Q: The target is a bacterial type II toxin-antitoxin system VapC family toxin: MRKVLIDTNMYSAFKRGNKDIVSAFQHIDYIGINIVVLAELYAGFKGSKKENSNRIELESFINSPRVHFINNDMDTADFYAQIFNSLKKKGTPIPTNDIWIAASALQNGLALFTLDKHFQYVDGLILK

The starting nanobody, numbered sequentially, is: EVQLVESGGGLVQAGGSLRLSCVASGITLGKYANAWYRQPPGNERDWVATIRRDRTYYADSVKGRFTVSRDNAKNTLYLQMNSLEPEDTATYYCWDYGEFIWGQGTLVTVSS

A: All structures and binding outcomes here are computed, not measured.

Q: Does the Y32D+T50I+Y57R+Y97H variant outperform the starting design?

A: No, predicted binding is far worse. Originally, binder Tyr32 rests against target Ser64 and Pro65, Tyr57 against Ile56, and Tyr97 against Ser60 and Phe61. The variant has no reliable pose. Losing three tyrosines may remove too much packing, but no single mutation can be blamed.

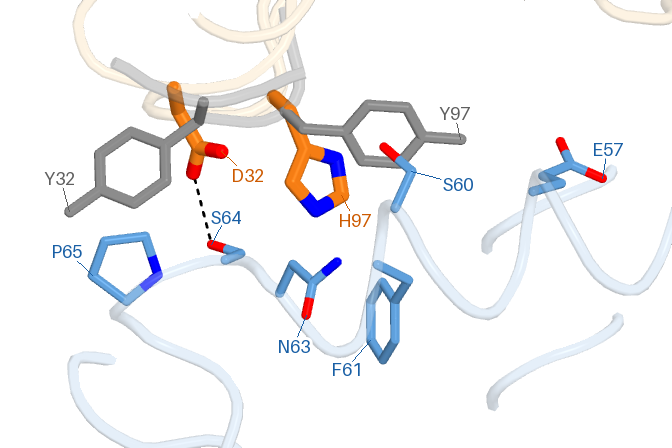
Y97H and Y32D near target Ser60, Phe61, Ser64 and Pro65, with old side chains gray, new ones orange and target residues blue. The close-ups each come from a single predicted structure, whose polar contacts are dashed; the text counts only contacts that most of the models share.

Q: Consider R55K+Y57R. Does it raise, lower or preserve binding?

A: It lowers predicted binding. Both sit in CDR2, where neither arginine nor lysine at 55 holds a target contact. Arg57 keeps target Ile56 and adds a salt bridge to Glu59, while binder Arg52 gains target Asn63 and binder Tyr32 loses Ser64.

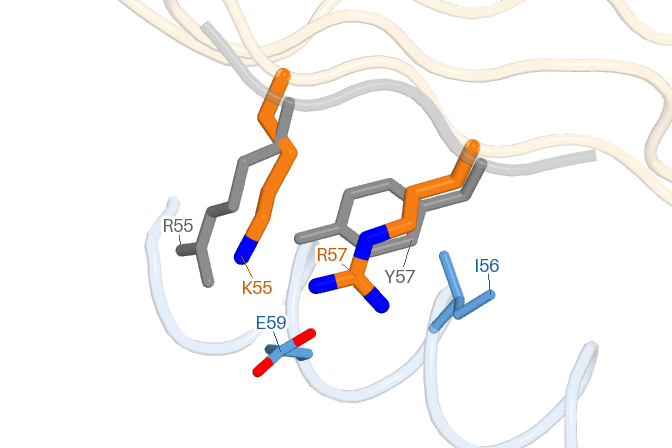
Y57R and R55K with target Ile56 and Glu59.

Q: Would Y32L+G98Q+F100P+I101T damage the interface?

A: Yes, binding likely suffers greatly, and no dependable pose emerges. The original CDR3 Phe100 nestles among target Phe14, Phe25, Phe61, Ser64 and Arg66, with a backbone hydrogen bond to Gln26. Proline lacks both the aromatic ring and a backbone NH, though the other mutations may also contribute.

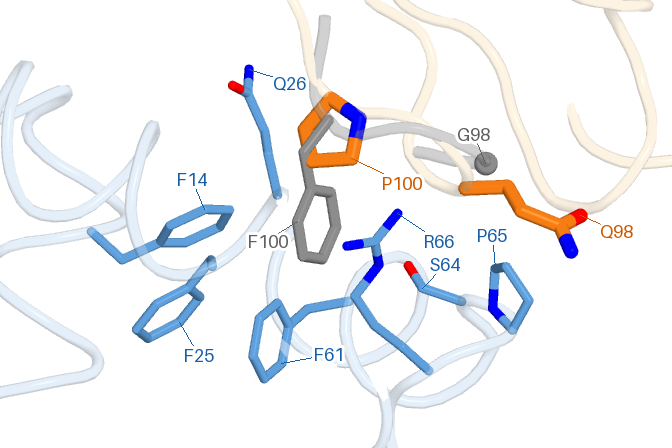
F100P and G98Q laid onto the earlier pose, near target Phe14, Phe25, Phe61 and Arg66.

Q: If Y57R went in alone, would the complex be more or less stable?

A: Less stable, the prediction says. Arginine again touches target Ile56 and pairs with Glu59. A flat ring probably covers the hydrophobic isoleucine better, and an exposed salt bridge may not repay that loss.

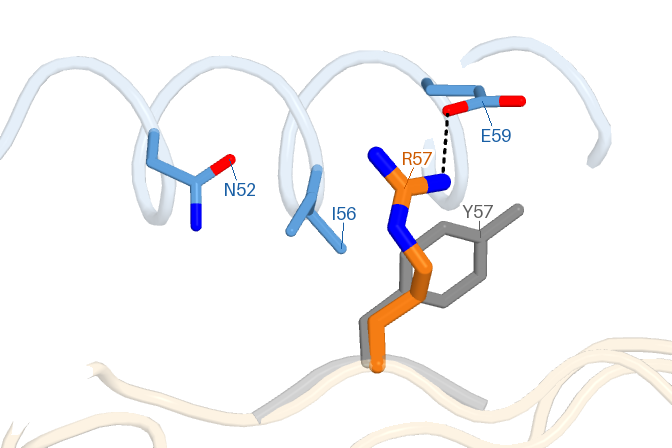
Y57R with target Asn52, Ile56 and Glu59.

Q: I'm worried R55V+Y97S+E99D+F100N might wreck binding. Should I be?

A: Yes, binding is predicted to worsen sharply, with no trustworthy pose. Binder Tyr97 and Phe100 both lean on target Phe61, and small polar replacements plausibly leave that hydrophobic patch uncovered. The individual effects can't be separated.

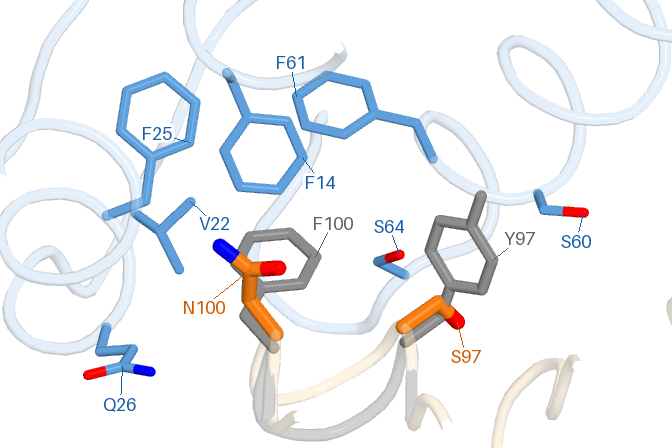
F100N and Y97S laid onto the earlier pose, near target Phe14, Phe25, Ser60 and Phe61.

Q: Does T28S+Y97W+G98S+E99D outperform the running best, still the starting design?

A: Yes, it outperforms in the prediction and becomes the running best. Trp97 keeps tyrosine's packing on target Ser60 and Phe61 and its backbone hydrogen bond to Ser64. Ser98 adds a backbone hydrogen bond to target Arg66, which glycine only grazed, and Asp99 retains the salt bridge there. Binder Tyr32 gains Ser60 and Asn63, including a hydrogen bond to the Ser60 backbone, while position 28 makes no lasting contact. CDR3 may be better seated, but the credit belongs to the set.

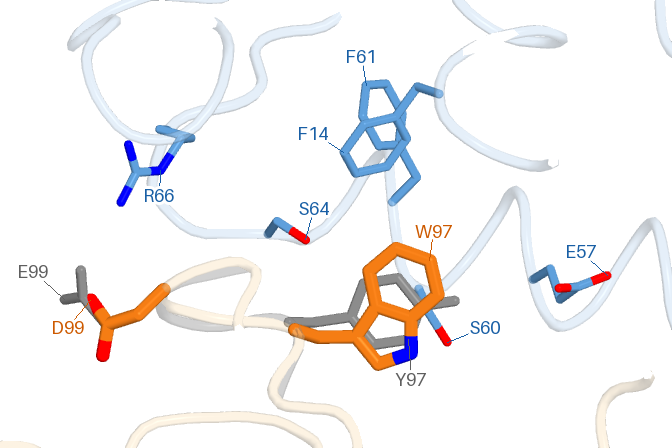
Y97W and E99D with target Ser60, Phe61, Ser64 and Arg66.

Q: What does S28T+F100W do to binding?

A: It lowers predicted binding a great deal. Position 28 stays out of contact. Trp100 keeps phenylalanine's partners and also reaches target Ile31 and Val67, but binder Asp99 loses its bridge to Arg66. The larger ring may crowd the pocket despite touching more of it.

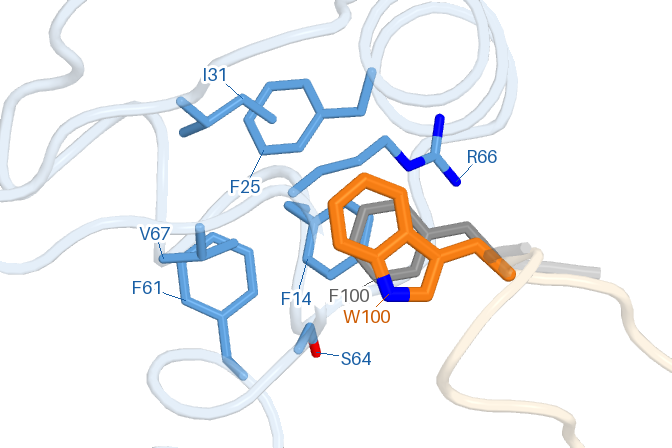
F100W with target Phe14, Phe25, Ile31, Phe61 and Val67.

Q: Can you tell me whether R52K+S98G damages the interface?

A: Yes, binding likely suffers. Lys52 keeps arginine's salt bridge to target Glu59 but not its packing. Gly98 gives up the hydrogen bond to Arg66, and binder Tyr32 loses Ser60. Either mutation could be responsible.

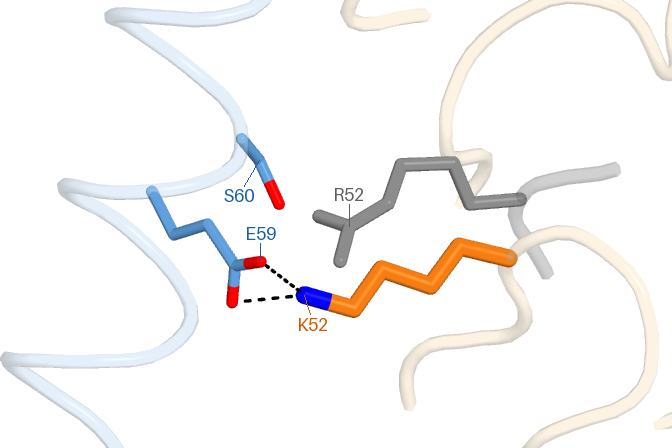
R52K with target Glu59 and Ser60.

Q: With Y32D+F100L, would the complex be more or less stable?

A: Far less stable by prediction, with no convincing pose. Binder Tyr32 in CDR1 had covered target Ser60 and Asn63 through Pro65, a stretch that short, charged aspartate probably cannot span. The ring at 100 disappears too, so the blame is unresolved.

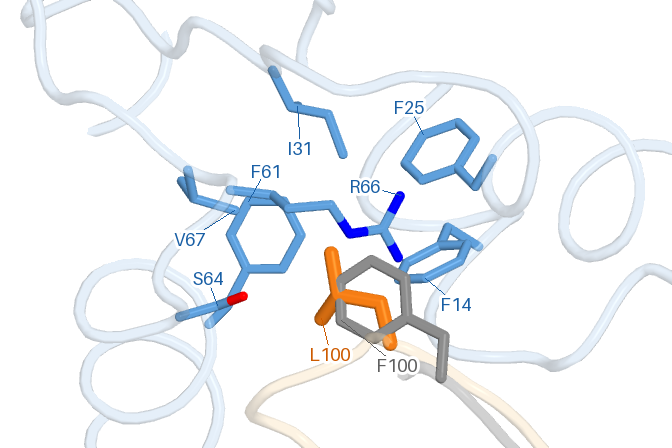
F100L with target Phe14, Phe25 and Phe61.

Q: Should I worry about F100L on its own?

A: Yes, binding is predicted to be far worse. Leucine still touches target Phe14, Phe25 and Arg66 but loses Phe61 and Ser64. Binder Trp97 also loses its hydrogen bond to Ser64, and Asp99 its salt bridge. Hydrophobicity alone seems insufficient: phenylalanine's shape apparently fills the pocket and steadies the loop.

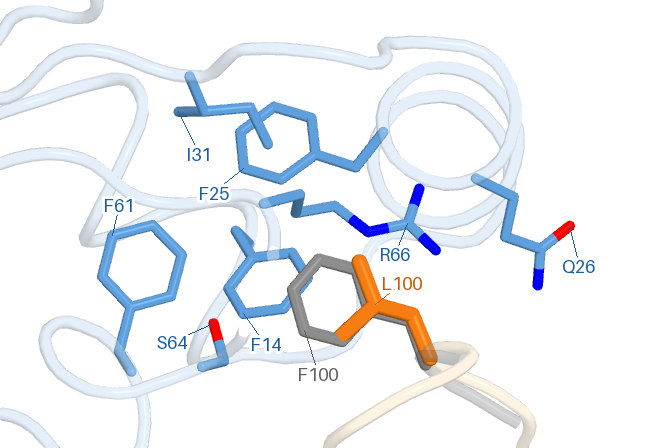
F100L with target Phe14, Phe25, Phe61, Ser64 and Arg66.

Q: Does the N34E variant bind better than the running best?

A: No, they are predicted to perform alike, and it isn't kept. Neither side chain at this CDR1 position engages the target consistently. Binder Arg52 gains a hydrogen bond to target Ser60, without evident benefit.

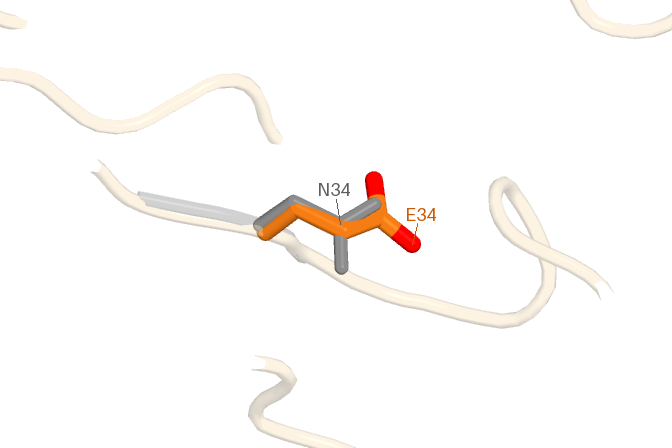
N34E, with no target residue close enough to draw.

Q: Consider D99S+F100G. Is binding raised, lowered or preserved?

A: Greatly lowered in the model, which finds no credible pose. Serine lacks the charge that paired with target Arg66, and glycine leaves nothing to fill the phenylalanine pocket. Given F100L, the missing ring is the likelier cause.

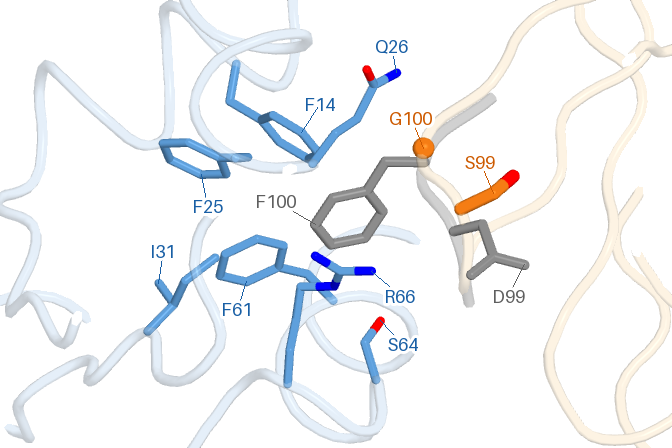
F100G and D99S laid onto the earlier pose, near target Phe14, Phe25, Phe61 and Arg66.

Q: Does R52Q harm the interface?

A: No, it likely benefits binding, and this variant becomes the running best. Binder Arg52 had packed against target Glu59 and formed a salt bridge with it. Gln52 has no persistent contact, while binder Ser98 now meets target Pro65. The contacts don't readily explain the gain, but that bridge appears dispensable.

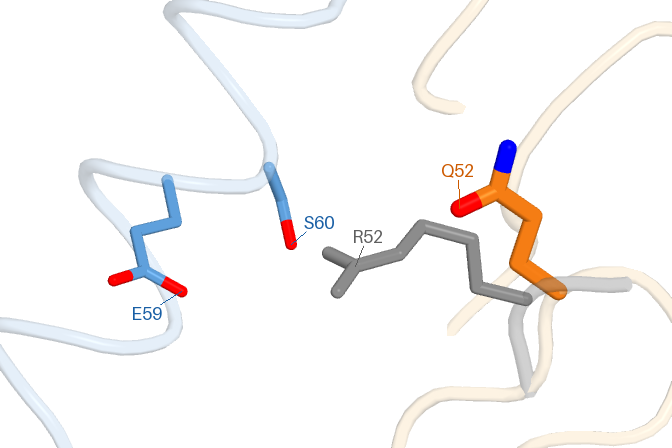
R52Q with target Glu59 and Ser60.

Q: If S98G went into the binder, how stable would the complex be?

A: Less stable, as modelled. Glycine loses the packing on target Pro65 and the backbone hydrogen bond to Arg66, and binder Tyr32 lets go of Ser60 and Asn63. Binder Thr50 and Trp97 gain Ile56 and Phe14, apparently without compensating. Glycine's flexibility may loosen CDR3, which could also explain R52K+S98G.

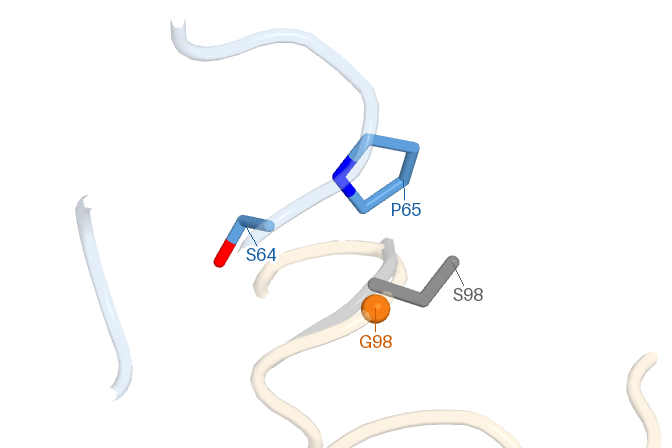
S98G with target Ser64 and Pro65.

Q: I'm worried I101L might hurt binding. Should I be?

A: No, it seems to leave predicted binding alone, and the running best stands. Both isomers only brush target Gln26, so their branching probably matters little at this edge of CDR3.

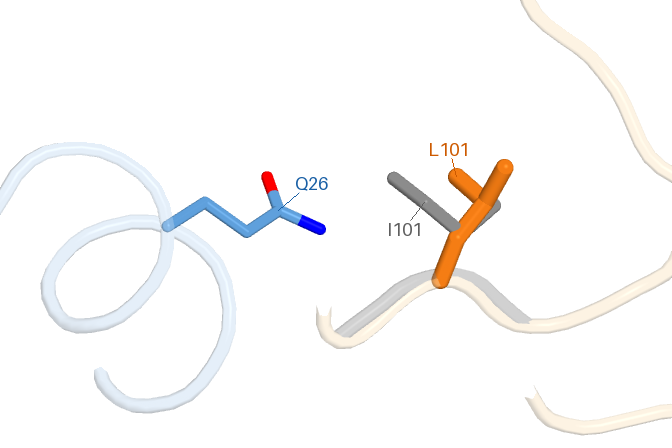
I101L with target Gln26.

Q: Does N34E+S98N outperform the running best?

A: Yes, it is predicted to, and both mutations are kept. Glu34 makes no stable contact. Asn98 retains the backbone hydrogen bond to target Arg66 but not serine's packing on Pro65, and binder Asp99 loses its salt bridge. The contacts don't account for the gain. N34E was neutral on an earlier design, which points tentatively to Asn98 or the pairing.

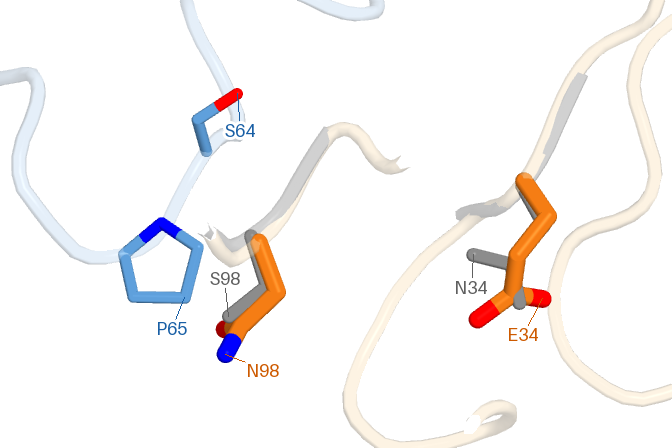
S98N and N34E with target Ser64 and Pro65.

Q: Which design is best overall?

A: That one, carrying T28S+N34E+R52Q+Y97W+G98N+E99D relative to the start. Its predicted binding is far better, and its interface is modelled with confidence: EVQLVESGGGLVQAGGSLRLSCVASGISLGKYAEAWYRQPPGNERDWVATIQRDRTYYADSVKGRFTVSRDNAKNTLYLQMNSLEPEDTATYYCWDWNDFIWGQGTLVTVSS

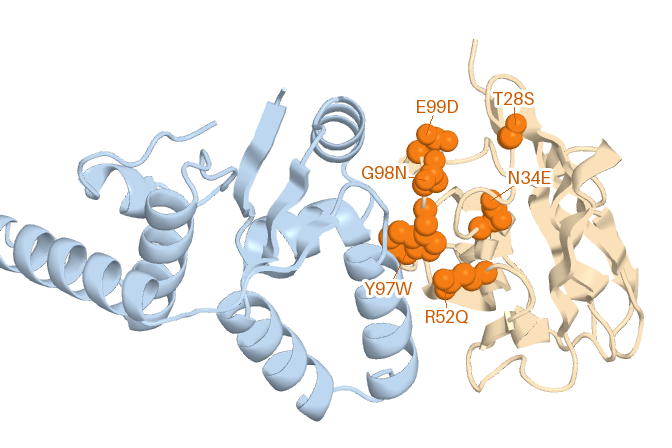
The final complex, with the target pale blue, the binder pale orange and side chains differing from the start as orange spheres.

Q: What does this target want from a binder?

A: The predictions favor aromatic packing, above all phenylalanine at binder position 100 among target Phe14, Phe25 and Phe61. Leucine falls well short there, and tryptophan may be too large. They also favor a large aromatic at 97 over target Ser60 and Phe61, serine or asparagine at 98 with its backbone bonded to Arg66, Tyr32 along Ser60 to Pro65, and Tyr57 on Ile56.

Other binder contacts were never varied: Trp95 on target Phe14 and Val22, and framework Tyr37 on Glu57, Trp47 on Ser53 and Ile56, and Asp46 paired with Lys50 in the final design.

Salt bridges to target Glu59 and Arg66 look optional, and neutral glutamine is favored over arginine at binder position 52. The predictions argue against glycine at 98, against trading interface rings for small or charged side chains, and against assuming that more contacts mean tighter binding.